# Interface mutations in a minibinder against nuclear transport factor 2

Target, nuclear transport factor 2: MDMLNPQFEEIGKEFVNHYFQCFNTGRNELAALYKDISMMSFENDQCRGTSQIIERLNKLPQTVVHKCLSLDIQPTPNNGILILVCGDIIIEENKPLKFCRTFHLCPLPSGGYFIFNDLFRFCIS

Starting minibinder, 76 residues: SNLTPPQRRKRKLRKLVAMLEEEYLEKLRELIAEGASENEKLEAEIRFARVALFVITVPEIRAELQAILEEAERRQ

Predicted complex (target, then binder):
Amino acid sequence: MDMLNPQFEEIGKEFVNHYFQCFNTGRNELAALYKDISMMSFENDQCRGTSQIIERLNKLPQTVVHKCLSLDIQPTPNNGILILVCGDIIIEENKPLKFCRTFHLCPLPSGGYFIFNDLFRFCIS
Amino acid sequence: SNLTPPQRRKRKLRKLVAMLEEEYLEKLRELIAEGASENEKLEAEIRFARVALFVITVPEIRAELQAILEEAERRQ
Repeated sequence: MDMLNPQFEEIGKEFVNHYFQCFNTGRNELAALYKDISMMSFENDQCRGTSQIIERLNKLPQTVVHKCLSLDIQPTPNNGILILVCGDIIIEENKPLKFCRTFHLCPLPSGGYFIFNDLFRFCIS
Repeated sequence: SNLTPPQRRKRKLRKLVAMLEEEYLEKLRELIAEGASENEKLEAEIRFARVALFVITVPEIRAELQAILEEAERRQ
């Protein structure tokens, strides 16, 4: 029996587009994508559970634009999806900063997905 | 350099703070040249502090930035 999601690439692409569009149009709605068992790492700071994760995201200023320049999507066991995003994050009027972000999506019984792991790091030398 | 992984990360975060501060100072010089109000200059400082606080995870640097933010918000 194959435990890999055959639609992983399509689902991953749609997820990334949705996630980053919500940053400026409904950032609090991103809370629905996380669970109490979810973890988000931001430059070594770890947040666990929906409350801590959305609290961290809301510390960002109102205007944040992500330009996703590279996107890698792979299936994981148990119908999961691993996503790596690399690109530019533009915070307010600041110059672009290079970033990478990894999502591990896990299926819900309802047929959707939730974010199990979320890893963010600035990519500067 | 023989920096350890934690030391390299600290160096990286110091560089990030310096980049954000340089951008803020450039903006401040422009505002002064344009005759901007005191409130406009305070808003630039508040924005710098908020962006820096989001990206910096070093506690002592965060404490300094938090003090800057709180003072600027009080004066606004």

The site on the target combined hydrophobic residues (Phe42, Leu60, Ile91, Leu97, Phe122 and Ile124) with polar stretches at Glu43 to Asp45 and Glu92 to Lys95. The binder met it with helix 1, helix 2 and the loop that follows. All structures and binding effects described here were predicted by computation, and none was measured.

## Helix 1 along the target's C-terminus

The mutant K12R/K15S was inferior to the starting design by the score. In helix 1, Lys12 had formed a salt bridge with target Glu43 and a hydrogen bond to the backbone of target Phe122, while Lys15 had hydrogen-bonded to the backbone of target Ser125. The mutant could not be placed reliably on the target. Arginine preserves the charge, whereas serine may be too short to reach the target's C-terminus, but the two effects were not separated.

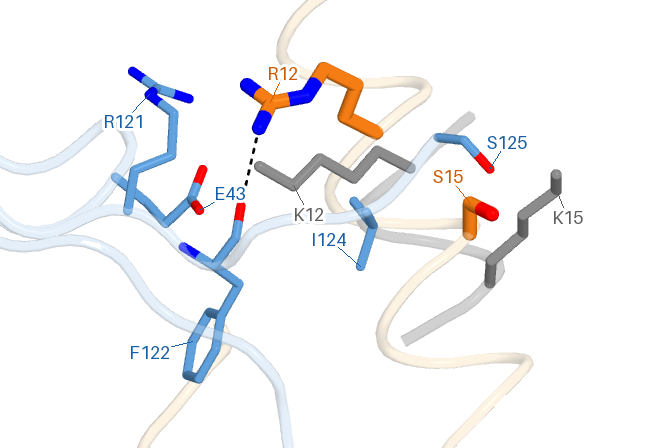
K12R/K15S, with old side chains in gray, new ones in orange, and target Glu43, Arg121, Phe122, Ile124 and Ser125 in blue. Each close-up shows one of several predicted models, with close polar atoms joined by dashes; the text follows the consensus of the predictions, so the two can differ.

K12R/E23N scored level with the start, which remained the running best. Binder Arg12 kept the salt bridge and backbone hydrogen bond made by lysine, suggesting that K15S had been the more damaging mutation in the previous pair. Farther along helix 1, Asn23 still touched target Lys95 but lacked the glutamate's hydrogen bonds to target Asn94 and the Lys95 backbone. A new salt bridge from binder Arg50 to target Glu92 may have offset that loss.

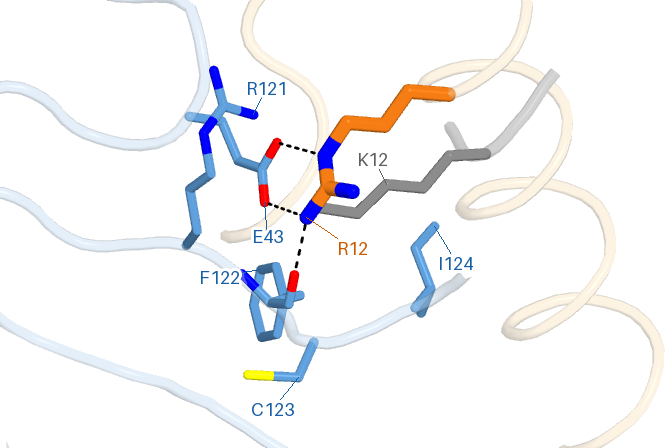
K12R beside target Glu43, Arg121, Phe122 and Ile124.

## Helix 2 beside target Leu60

F54S was far superior by the score and became the running best. Phe54, in helix 2, had rested against target Phe42, Lys59 and Leu60. Serine retained the backbone hydrogen bond to target Arg56 and touched target Leu60 and Pro61. Since giving up hydrophobic contact helped, the ring may have been too bulky for the helix to settle well here.

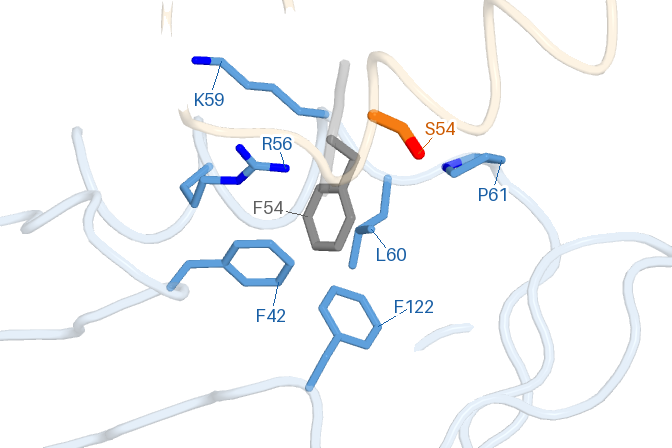
F54S among target Phe42, Arg56, Lys59, Leu60 and Pro61.

## The polar stretches of the site

Added to F54S, E23D proved superior by the score and was carried forward. Binder Asp23 stayed against target Asn94 and Lys95 and kept the hydrogen bond to the Lys95 backbone, though not the one to Asn94. The shorter acid may fit this target loop more comfortably, but no new contact accounted for the gain.

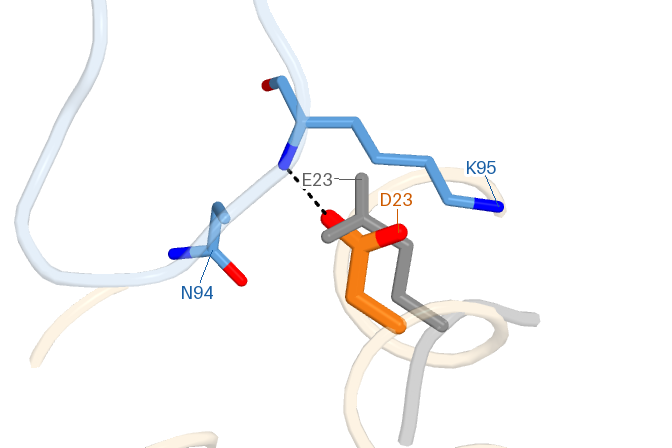
E23D next to target Asn94 and Lys95.

L13Q scored as inferior to the running best, now E23D/F54S. In helix 1, Leu13 had leaned on target Glu43, and glutamine turned that contact into a hydrogen bond. Binder Arg9 also gained a salt bridge with target Asp45, and binder Thr57 a hydrogen bond to the Glu43 backbone. These apparently favorable additions did not explain the decline.

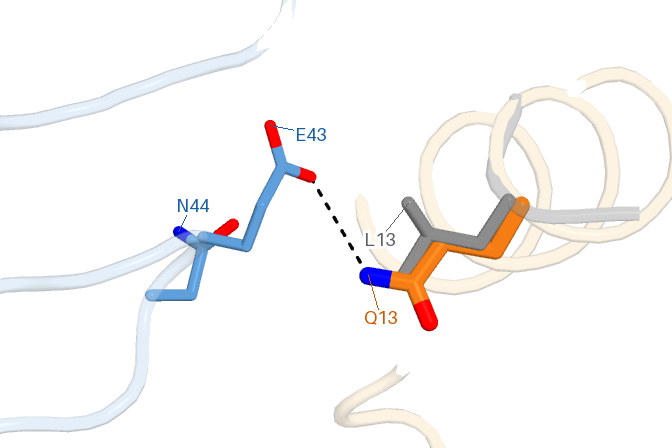
L13Q with target Glu43 and Asn44.

By the score, T57K was far inferior. Thr57, in the loop after helix 2, had lain against target Asp45, and lysine kept that contact while adding a salt bridge. Pairing the charges was not enough, perhaps because a long, flexible side chain is costly to confine where a compact one had fitted.

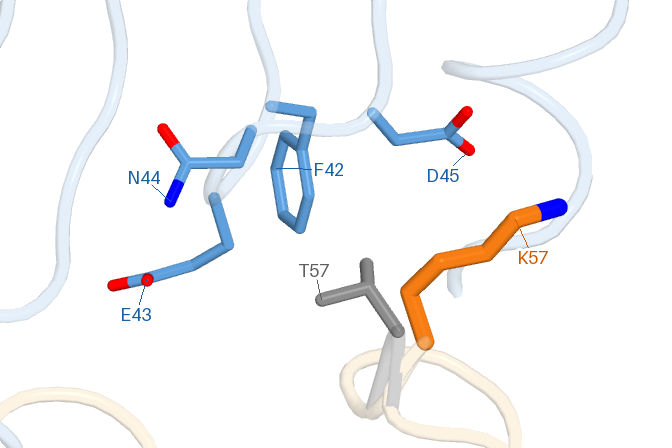
T57K near target Phe42, Glu43, Asn44 and Asp45.

R9L left the score essentially unchanged and was not adopted. Both arginine and leucine at this helix 1 position touched target Asn44, so the positive charge appeared dispensable in this background.

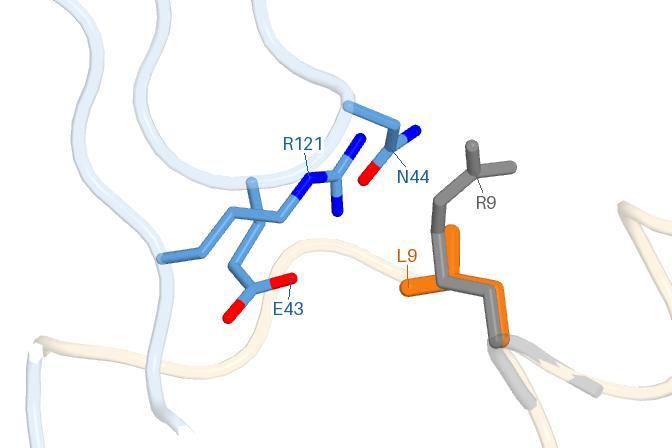
R9L alongside target Glu43, Asn44 and Arg121.

The double mutant S54Q/T57K was far inferior by the score. Binder Ser54 had contacted target Arg56 and Leu60, and binder Thr57 target Asp45, but the mutant yielded no dependable model of the complex. T57K had been very damaging alone, so any further cost of enlarging residue 54 remained uncertain.

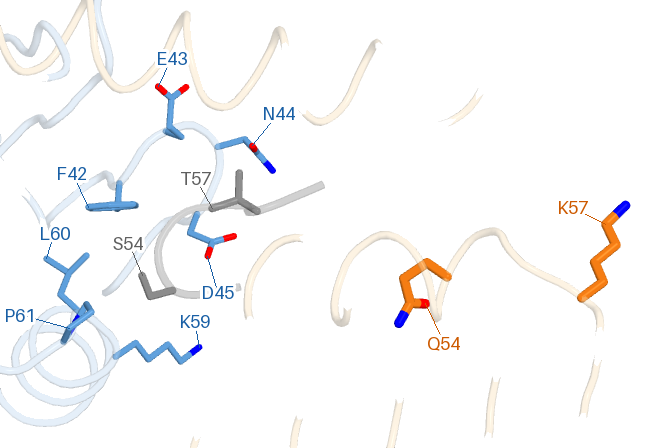
S54Q/T57K overlaid on the earlier design's pose, with target Phe42, Asp45, Lys59, Leu60 and Pro61.

E26D was comparable to the running best by the score and was not retained. Either acid at this helix 1 position formed a salt bridge with target Lys95, whose flexible side chain could presumably accommodate the shorter partner.

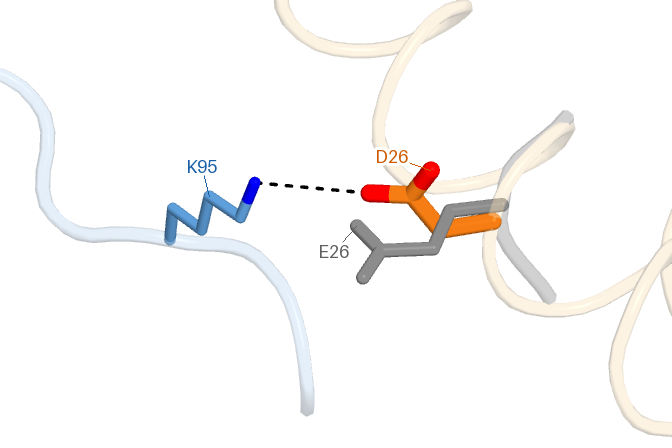
E26D opposite target Lys95.

## The hydrophobic patch and its borders

L16I/V55E scored as far inferior. Leu16 in helix 1 had nestled against target Leu97, Phe122 and Ile124, and Val55 in helix 2 against target Phe42 and Phe122. The mutant's position on the target was left uncertain. Burying a carboxylate against aromatic rings was a likely penalty, although the altered branching at residue 16 could also have contributed.

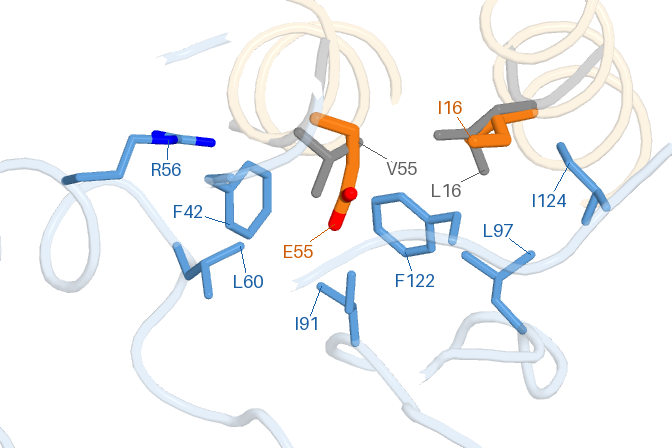
L16I/V55E superimposed on the earlier design's pose, with target Phe42, Leu97, Phe122 and Ile124.

R9W/D23K was also far inferior by the score. Binder Trp9 kept the contact with target Asn44 and added a hydrogen bond to target Glu43. Binder Lys23 lay against target Glu93 and Asn94 and lost the hold on target Lys95, which formed a salt bridge with binder Glu22. Reversing the charge beside that lysine was a plausible cause, but the bulky tryptophan could not be excluded.

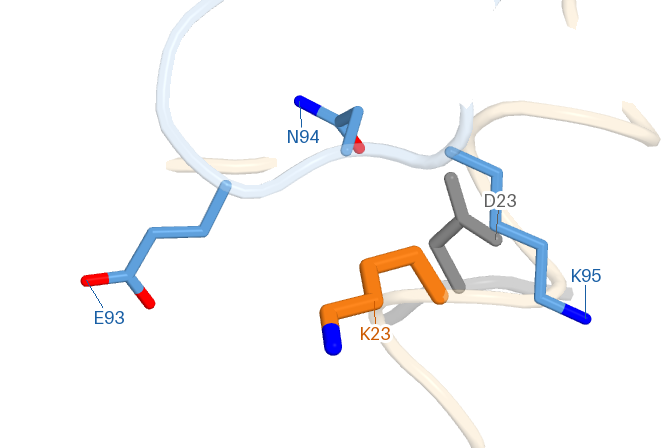
D23K beside target Glu93, Asn94 and Lys95.

For K15V/V51Q, the score was again far inferior. In helix 1, Val15 touched target Ile124 but could not replace the lysine's hydrogen bond to target Ser125. In helix 2, Gln51 exchanged the valine's nonpolar contact with target Ile91 for hydrogen bonds to target Glu92 and Asn94. Either loss might have been responsible.

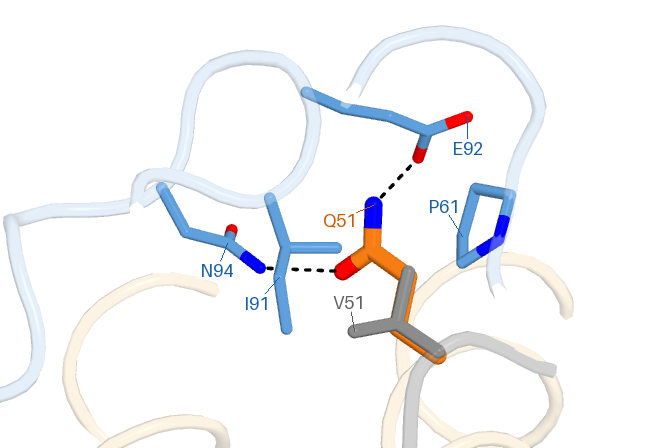
V51Q among target Pro61, Ile91, Glu92 and Asn94.

M19F was inferior by the score, leaving E23D/F54S as the running best. Met19 in helix 1 had spanned target Leu97 and Ile124, whereas phenylalanine contacted target Lys95 and Leu97. Binder Asp23 gained a hydrogen bond to target Asn94, but the rigid ring probably followed the hydrophobic surface less well than flexible methionine.

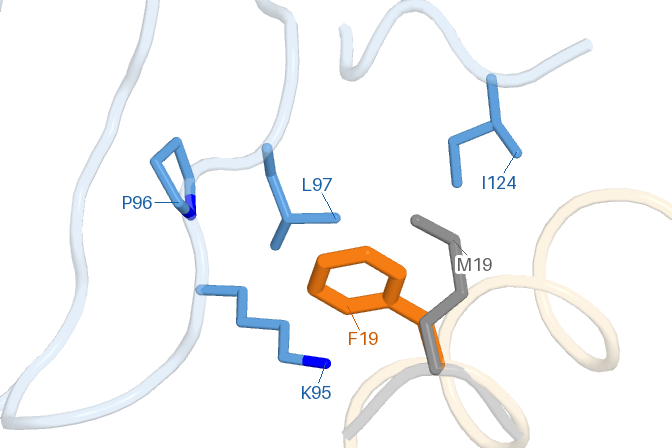
M19F against target Lys95, Pro96, Leu97 and Ile124.

## Helix 1 at target Glu43 and Asn44

R9L/L13Q was superior by the score and became the running best. Binder Leu9 touched target Asn44 as arginine had, and binder Gln13 hydrogen-bonded to target Glu43 where leucine had only rested on it. In the same background, R9L alone had been neutral and L13Q alone unfavorable, so the benefit depended on the pair. Leucine could not make the salt bridge to target Asp45 that binder Arg9 had formed in the L13Q mutant, and this may have let the glutamine engage with less strain. The contacts did not settle the point.

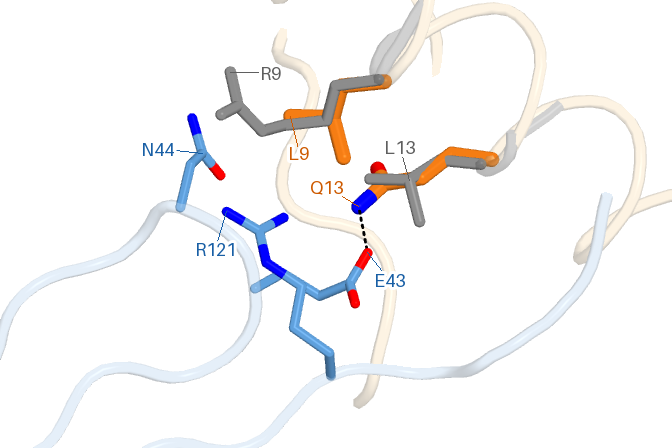
R9L/L13Q with target Glu43, Asn44 and Arg121.

## Helix 2 at target Phe42 and Phe122

Against the new running best, V55K scored as far inferior. Binder Val55 had sat against target Phe42 and Phe122, and with lysine there no trustworthy arrangement of the complex emerged. Together with the earlier mutant containing V55E, this suggested that the aromatic patch accepts neither charge.

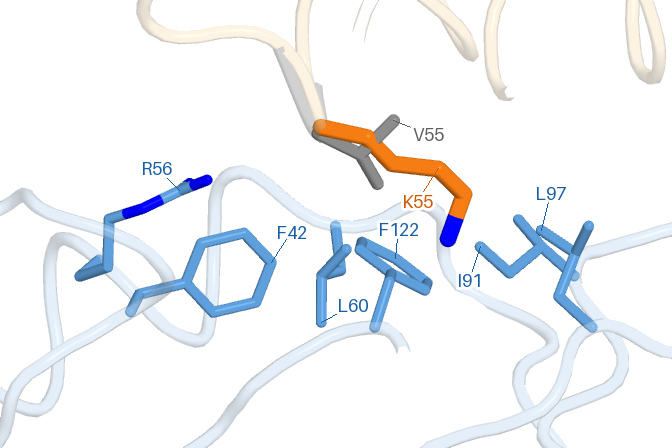
V55K placed on the earlier design's pose, with target Phe42, Arg56, Leu60 and Phe122.

Q13F/V55A was far inferior by the score. Binder Phe13 touched target Glu43 without the glutamine's hydrogen bond, and binder Ala55 reached target Phe122 but no longer Phe42. Both the lost polar bond and the less completely covered patch may have mattered.

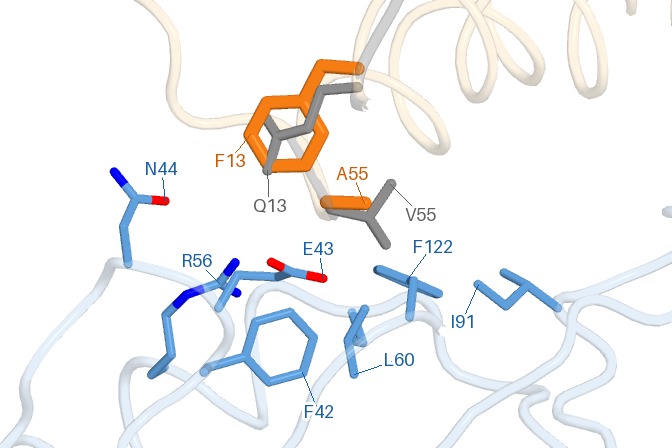
Q13F/V55A with target Phe42, Glu43, Asn44 and Phe122.

## The interface as a whole

The best design overall carried R9L/L13Q/E23D/F54S. It was far superior to the start by the score, and its interface was predicted with confidence.

Final sequence: SNLTPPQRLKRKQRKLVAMLEEDYLEKLRELIAEGASENEKLEAEIRFARVALSVITVPEIRAELQAILEEAERRQ

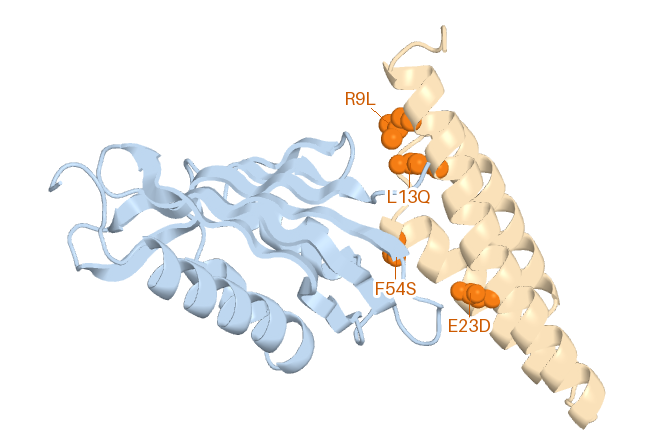
The final complex, with the target in pale blue, the binder in pale orange and side chains that differ from the start as orange spheres.

The predictions favored a binder that covers the target's hydrophobic patch with medium-sized nonpolar side chains: Leu16 and Met19 against target Leu97 and Ile124, and Val55 against target Phe42 and Phe122. At neighboring binder position 54 they strongly preferred a small serine to phenylalanine.

Around that center, they favored a positive residue at binder position 12 for target Glu43, binder Lys15 reaching target Ser125, and acids at binder positions 23 and 26 beside target Lys95, with aspartate preferred at 23. Glutamine at binder position 13 helped only together with leucine at 9.

On the binder, the predictions argued against a charge at 55, lysine at 57 and an aromatic ring at 19. Less firmly, because the evidence came from double mutants, they disfavored replacing Lys15, reversing the charge at 23, making 51 polar or shrinking 55. Added hydrogen bonds or salt bridges did not by themselves ensure stronger predicted binding.